# Side-chain swaps in a minibinder for ribosomal protein S18-alanine N-acetyltransferase

The site on this ribosomal protein S18-alanine N-acetyltransferase from Bdellovibrionota posed a problem of mixed chemistry. Its strands and loops set aromatic and aliphatic side chains among charges of both signs, so a binder had to cover greasy surface while satisfying the polar groups beside it. The starting design was a 64-residue minibinder with an N-terminal loop and two helices. All structures and binding outcomes here were predicted, and none was measured.

Target sequence: MIQATSSLRPLTNDDLPALIEIEQKVHIAPWTAEHFRAELEKPYSEVLVMTDDETDAQISAYIVYWLMFDECQILNVAVDLPYRGLGLAKKMLRQVVTLADKKGVHRIVLDVRQSNQAAVQLYQSLGFVISRVQKAFYSNGEDAYGMTLSLIDDKIEF

Starting binder: SAPRKPDGGYNERLHFAERAVSYYLRSAEELEEALESGDKERAIKFAKMMRGLAQEILEFVESL

A model of the two together, with the target as the first chain:
């Protein structure tokens, strides 16, 4: 299905209704409009949306991450249901890795539920490695994998 | 799934708060250096960063 290019651009307030609709479909505990607005006020936070270049109105995916000194921390990754199975999450993450690398970031980190094997495998396919286990990290008592992608080696393949 | 807040447990929230404190302290050092060197643009950047991080910390403390 990947038609014309999908581009990644900053979130605007006009995008919020679409993001909230997607959040409610794809996450058990969806972020609220207030959560997204709070990120827009933080100078270290980036909220990017992926759109269909032909329309620029249809949001297919989005990502939230923090840039703190030499580290990028991924907080939220989402792909809308009609756009799943098309490699968009991987494409979006590759672009974020490129952006972080250009800004001089040394590593990208995230935490993911151990039970979310699809996400674990996706991150591993991008070069992330499990770097630690964080016990009882989630409200249901589930542990998290802490995963890290190092950027200081220059040989990150996509 | 989202790796933050809406379904995070106490340990997730504490982890992010501890990280926020660490970044806050480092930002304060950078702010001090920017003020000493007269670099207004850099001082504003780190002051704003500290404000955002303090809010993260406050939200955690208020949830106790």
């Amino acid at each position: 299905m990947i038609q014309a290019t999908s581009s990644l651009r900053p979130l605007t307030n006009d995008d919020l209704p679409a993001l909230i609709e997607i959040e409610q479909k794809v996450h058990i505990a969806p972020w609220t409009a207030e959560h997204f607005r709070a990120e827009l006020e933080k100078p270290y936070s980036e909220v990017l949306v992926m759109t269909d270049d032909e329309t620029d109105a249809q949001i297919s995916a989005y990502i939230v991450y923090w840039l703190m000194f030499d580290e990028c921390q991924i907080l939220n990754v989402a792909v809308d249901l009609p756009y799943r199975g098309l490699g968009l999450a991987k494409k979006m993450l590759r672009q974020v890795v490129t952006l972080a690398d250009k800004k001089g970031v040394h590593r990208i980190v995230l935490d993911v539920r151990q039970s979310n094997q699809a996400a674990v495998q996706l991150y591993q396919s991008l070069g992330f490695v499990i770097s630690r286990v964080q016990k009882a990290f989630y409200s249901n008592g589930e542990d998290a994998y802490g995963m890290t992608l190092s950027l200081i080696d220059d040989k990150i393949e996509f | 799934s989202a790796p933050r807040k809406p379904d995070g447990g106490y340990n997730e929230r504490l982890h992010f708060a501890e990280r926020a404190v660490s970044y806050y302290l480092r930002s304060a050092e950078e702010l001090e250096e920017a003020l000493e060197s007269g670099d207004k643009e850099r001082a504003i950047k780190f002051a704003k960063m500290m404000r955002g991080l303090a809010q993260e910390i406050l939200e955690f403390v208020e949830s106790l």

Each variant carried one swap and was compared with the parent, meaning the best design up to that point.

## 1. D7S

With D7S, predicted affinity for the target stayed about where it was. In the binder's loop, Asp7 had formed a salt bridge with target Arg113 and backbone hydrogen bonds with Ser139, whereas serine only grazed target Ala29. The contacts did not explain why this loss cost so little. The starting design remained the parent.

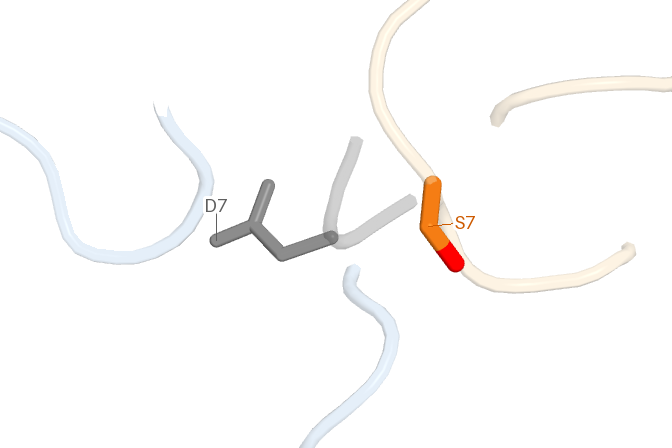
D7S with the old binder laid onto the new pose, the old side chain gray and the new one orange; target residues, blue in close-ups, were too distant to draw. These views use one predicted model apiece and draw its polar contacts as dashes; the description keeps to bonds found in a majority of the models.

## 2. H15K

The binding outlook for H15K was computed as roughly neutral, and the swap was not kept. His15, in the binder's first helix, had hydrogen-bonded to target Gln134 and rested against Phe137. Lysine lost the hydrogen bond and brought its positive charge near target Arg132, but lay against both Gln134 and Phe137, which may have compensated.

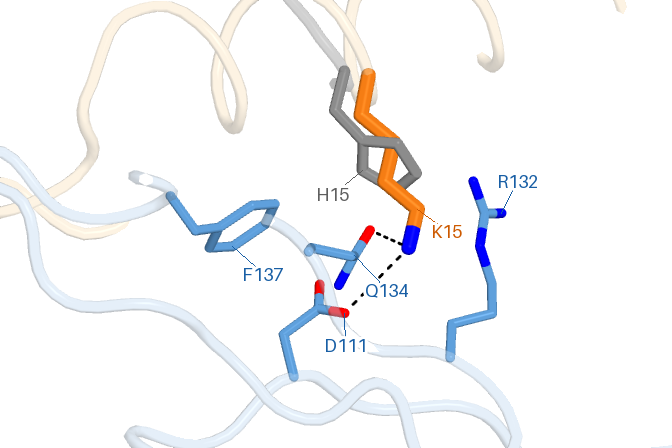
H15K beside target Asp111, Arg132, Gln134 and Phe137.

## 3. P3Q

Within the binder, the P3Q swap increased predicted affinity. Pro3, in the loop, had leaned on target Leu75. Glutamine instead lay against target His27 and Trp31 and hydrogen-bonded to Glu23 and the Ala29 backbone. Its amide probably suited these polar partners, to which a proline ring can donate no hydrogen bond. Binder Lys5 also met target His35, although some packing on target Ala29 and Tyr44 was lost. This variant became the parent.

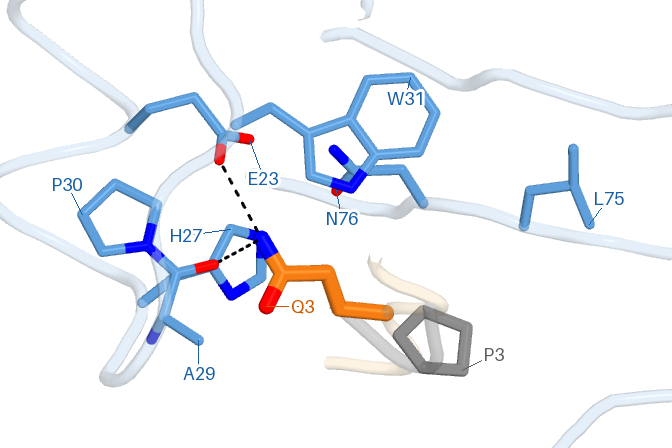
P3Q among target Glu23, His27, Ala29, Trp31 and Leu75.

## 4. N11V

Modelled binding to the target was impaired under N11V, and the parent stood. Asn11, in the binder's first helix, had hydrogen-bonded to the backbone of target Lys135 and Ala136. Valine offered only nonpolar contact with Ala136 and Phe137, suggesting that this stretch of target backbone was better served by a polar partner.

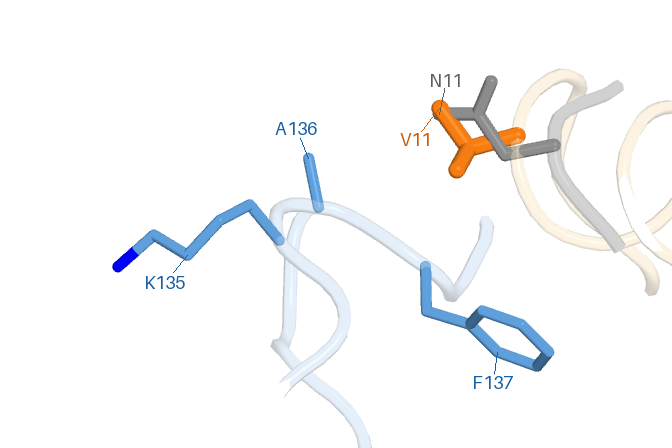
N11V next to target Lys135, Ala136 and Phe137.

## 5. Y23I

Where Y23I was made, the binder's predicted affinity fell, so tyrosine stayed. Both side chains reached from the first helix to target Met68 and Phe69, but only tyrosine hydrogen-bonded to Glu71. The missing hydroxyl was a likely cause, though binder Arg19 and Leu53 also lost packing against target Gln73 and Met68, respectively.

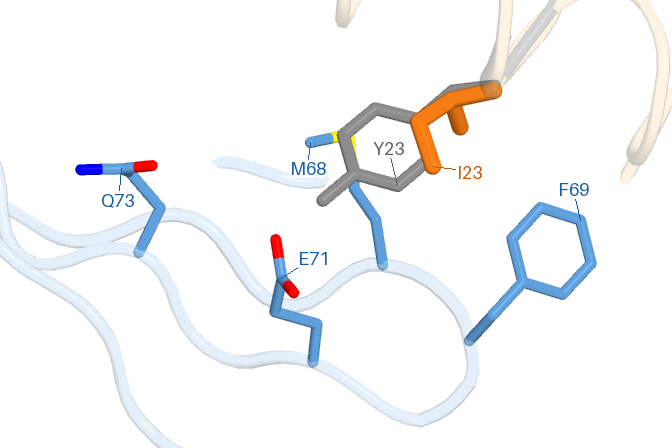
Y23I with target Met68, Phe69, Glu71 and Gln73.

## 6. G9V

Given G9V, binding was expected to be greatly diminished, and the swap was dropped. Gly9 in the binder's loop had skimmed target Phe137, Tyr138 and Ser139. Valine still brushed the aromatic pair, but the pose shifted, and binder Asn11 and Glu12 lost hydrogen bonds to the target backbone at Ala136 and Phe137. The loop probably depended on glycine's small size or backbone freedom.

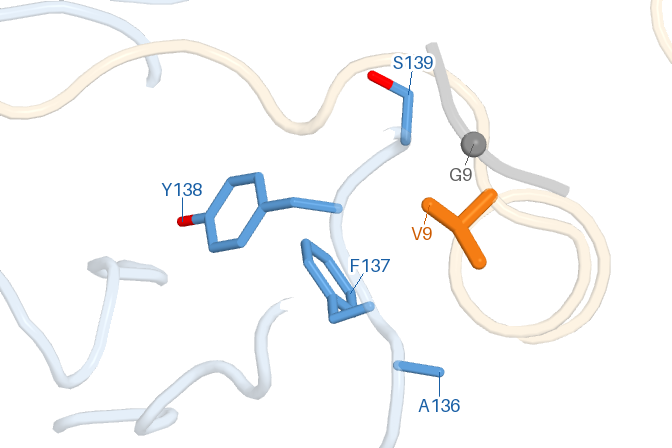
G9V near target Ala136, Phe137, Tyr138 and Ser139.

## 7. E12K

In the case of E12K, computed affinity hardly moved, leaving the parent in place. Glu12, in the binder's first helix, had lain against target Phe137 and Tyr138 and shared a backbone hydrogen bond with Phe137. Lysine kept only the Phe137 packing, so negative charge appeared dispensable. New links from binder Asp7 to target Arg113 and Ser139 may have offset the losses.

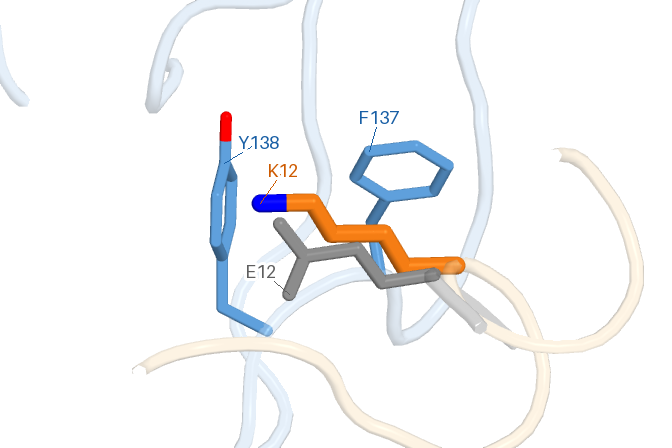
E12K against target Phe137 and Tyr138.

## 8. F16R

For F16R, the predicted binding outlook was negative, and phenylalanine was retained. From the binder's first helix, Phe16 had covered Gln73 and Leu75 on a target strand, while arginine made only glancing contact with Leu75. A flexible, charged side chain was probably a poor substitute for a flat hydrophobic ring on this surface.

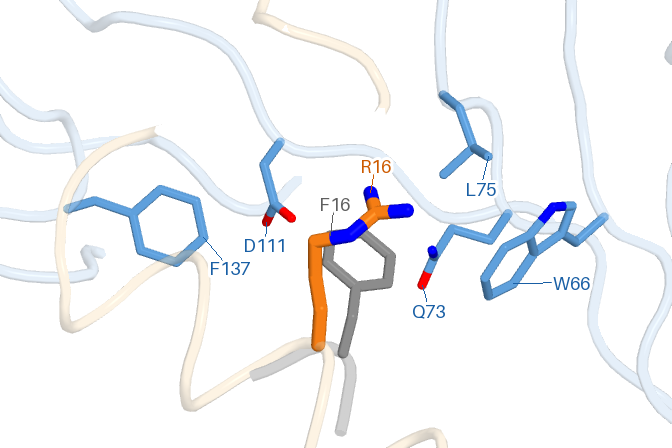
F16R amid target Trp66, Gln73, Leu75, Asp111 and Phe137.

## 9. G8Y

Within the binder's loop, G8Y decreased modelled affinity and was not carried forward. Gly8 had lightly touched target Ser139, and tyrosine found no stable partner. The second helix gained contacts with target Pro43 and Tyr44, so the contacts gave no clear reason for the decline. Reduced loop flexibility was one possibility.

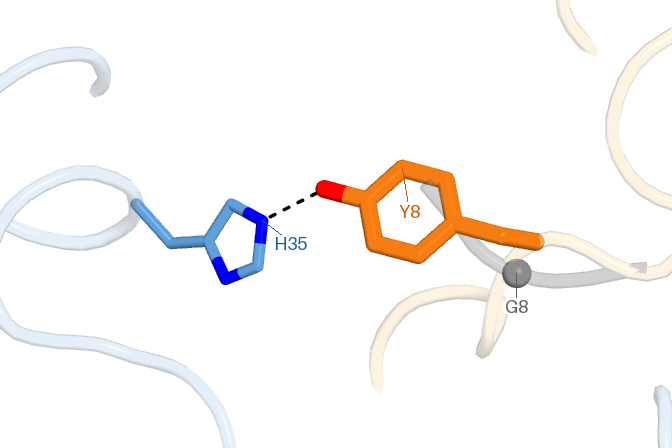
G8Y shown with target His35.

## 10. R26E

Under R26E, binding was predicted to be impaired, and the parent was unchanged. Arg26, in the binder's first helix, had rested on target Phe69 and formed a salt bridge with Asp70. Glutamate kept the Phe69 contact but could not pair with another acid, which pointed to charge complementarity as the missing contribution.

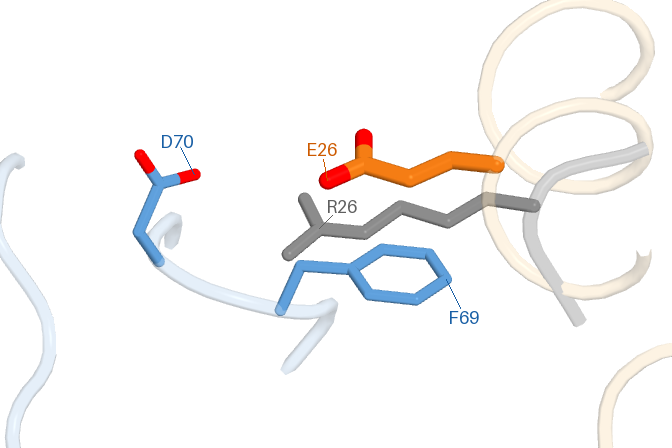
R26E beside target Phe69 and Asp70.

## 11. E12D

Where E12D was introduced, computed affinity dropped steeply, and the swap was set aside. Aspartate still touched target Phe137 but lost the backbone hydrogen bond and the Tyr138 contact. Lysine had shed those too without penalty, so the likelier trouble was the shorter side chain and its negative charge near target Asp111. Binder Phe16 also lost contact with target Gln73.

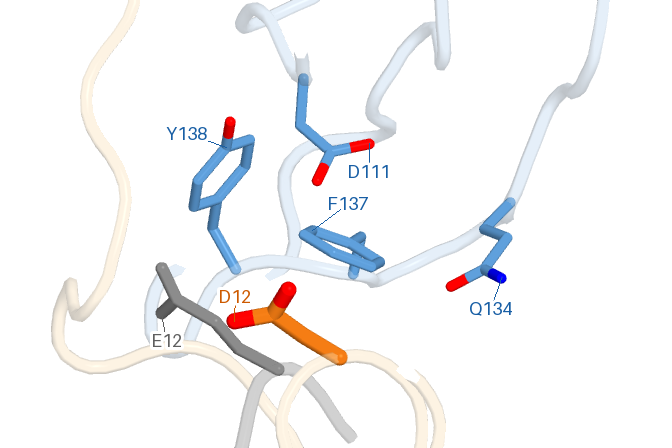
E12D with target Asp111, Gln134, Phe137 and Tyr138.

## 12. G52S

Given G52S, the prediction was for improved binding. In the binder's second helix, Gly52 had made a backbone hydrogen bond to target Tyr44, and serine packed against that residue instead. The added surface, or a steadier helix without glycine, may have outweighed contacts lost elsewhere with target His35, Gln73 and Arg132. The parent became P3Q/G52S.

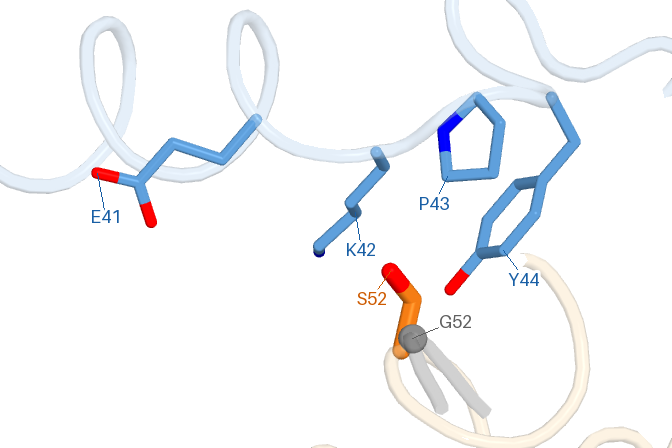
G52S alongside target Glu41, Lys42, Pro43 and Tyr44.

## 13. G9M

With G9M, affinity was predicted to decrease sharply, so glycine stayed. Methionine met target Ala29 in place of glycine's light contacts with Phe137, Tyr138 and Ser139. The pose moved, and binder Ser1 and Ala2 lost their hold on target Val77. Branched and unbranched replacements had now both displaced the binder, suggesting little tolerance for bulk here.

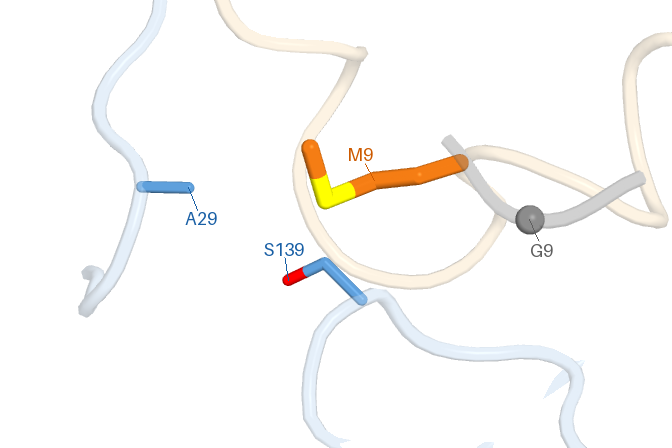
G9M with the old binder laid onto the new pose, near target Ala29 and Ser139.

## 14. E12I

The modelled binding outlook for E12I was strongly negative, and the swap was discarded. Of glutamate's contacts, isoleucine retained only packing against target Phe137. Farther off, binder Ala2 lost target Leu110, and binder Gln3 lost target Glu23 and Trp31. Taken with lysine and aspartate, this suggested that position 12 preferred a long, unbranched, helix-friendly side chain of either charge.

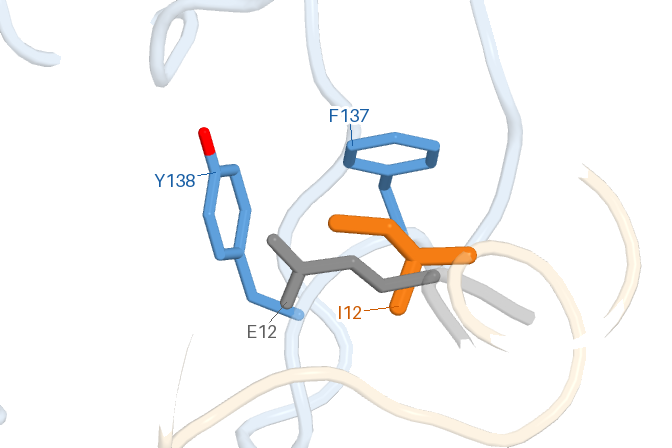
E12I next to target Phe137 and Tyr138.

## 15. E56Y

Within the binder's second helix, E56Y lowered predicted affinity and was not adopted. Tyrosine preserved contact with target Trp66 and removed a like-charge approach to Glu39, but gave up the salt bridge with Lys42. The pose also shifted, parting the binder's N-terminus from target Val77. The salt bridge may have helped to hold the binder in register.

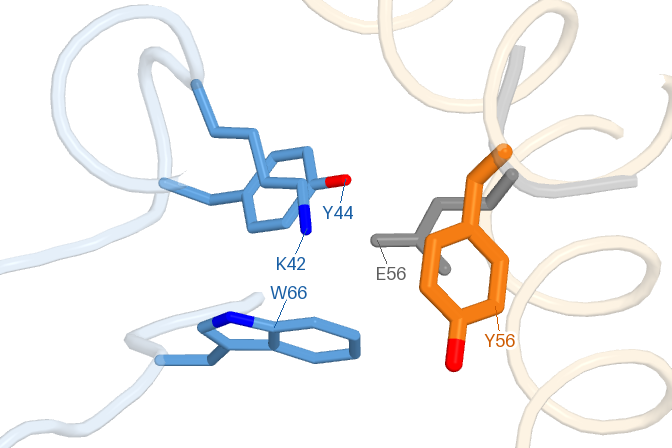
E56Y among target Lys42, Tyr44 and Trp66.

## 16. K5M

Computed binding under K5M was essentially preserved, and the parent was kept. Lysine and methionine both reached from the binder's loop to target Ala29, suggesting that the positive charge at this position contributed little.

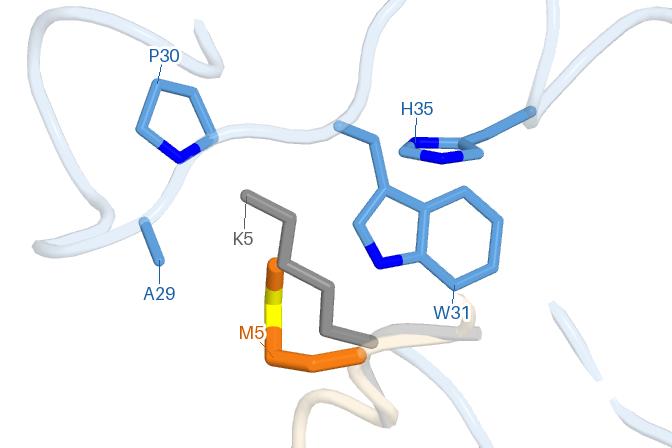
K5M near target Ala29, Pro30, Trp31 and His35.

## 17. K5E

Where K5E was made, the binder's predicted affinity climbed, and the swap was carried forward. Glutamate exchanged lysine's contact with target Ala29 for a salt bridge with Arg113, packing against Tyr138 and Ser139, and hydrogen bonds to the side chain and backbone of Ser139. Binder Gln3 and Pro6 also gained contact with target Asn76 and Ala29, respectively. Since removing the positive charge with methionine had changed little, the gain probably came from the carboxylate's new partners.

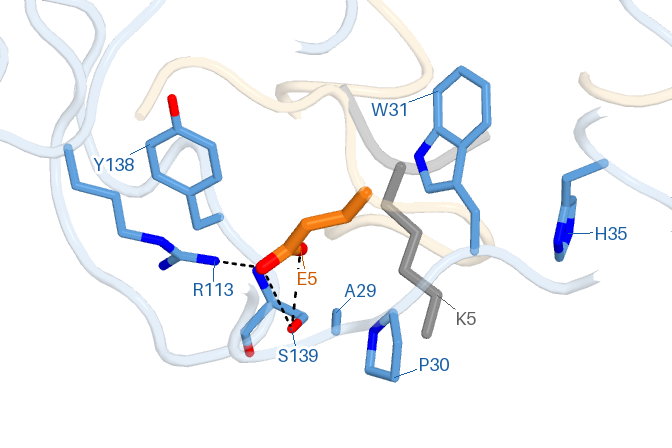
K5E with target Ala29, Trp31, Arg113, Tyr138 and Ser139.

## What the predictions favored

The best design overall was P3Q/K5E/G52S, predicted to bind far better than the start, with a confidently modelled interface.

Final binder: SAQREPDGGYNERLHFAERAVSYYLRSAEELEEALESGDKERAIKFAKMMRSLAQEILEFVESL

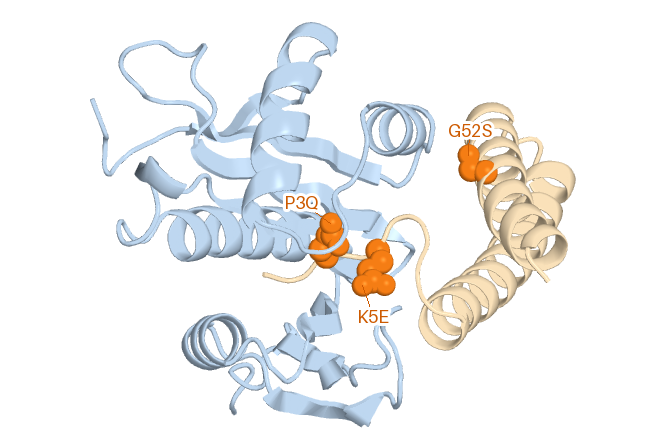
The whole final complex, with the target pale blue, the binder pale orange and the side chains that differ from the start as orange spheres.

In the binder's loop, the predictions favored polar side chains with specific partners: glutamine at position 3 for target Glu23 and the Ala29 backbone, and glutamate at 5 for target Arg113 and Ser139. Glycine was preferred at 8 and especially at 9.

Along the binder's first helix, they favored an amide at 11 for the target backbone, a long unbranched side chain at 12 against target Phe137, and a hydrophobic ring at 16 over target Leu75. Binder Tyr23 and Arg26 each combined contact with target Phe69 and a polar link to a neighboring acid. In the second helix, serine at 52 suited target Tyr44, and glutamate at 56 suited target Lys42.

The swaps to avoid, on these predictions, were above all those that put bulk at binder position 9 or a short acidic or β-branched residue at 12. Smaller penalties came with a large ring at 8, arginine at 16, or removal of the polar pairings at 11, 23, 26 and 56.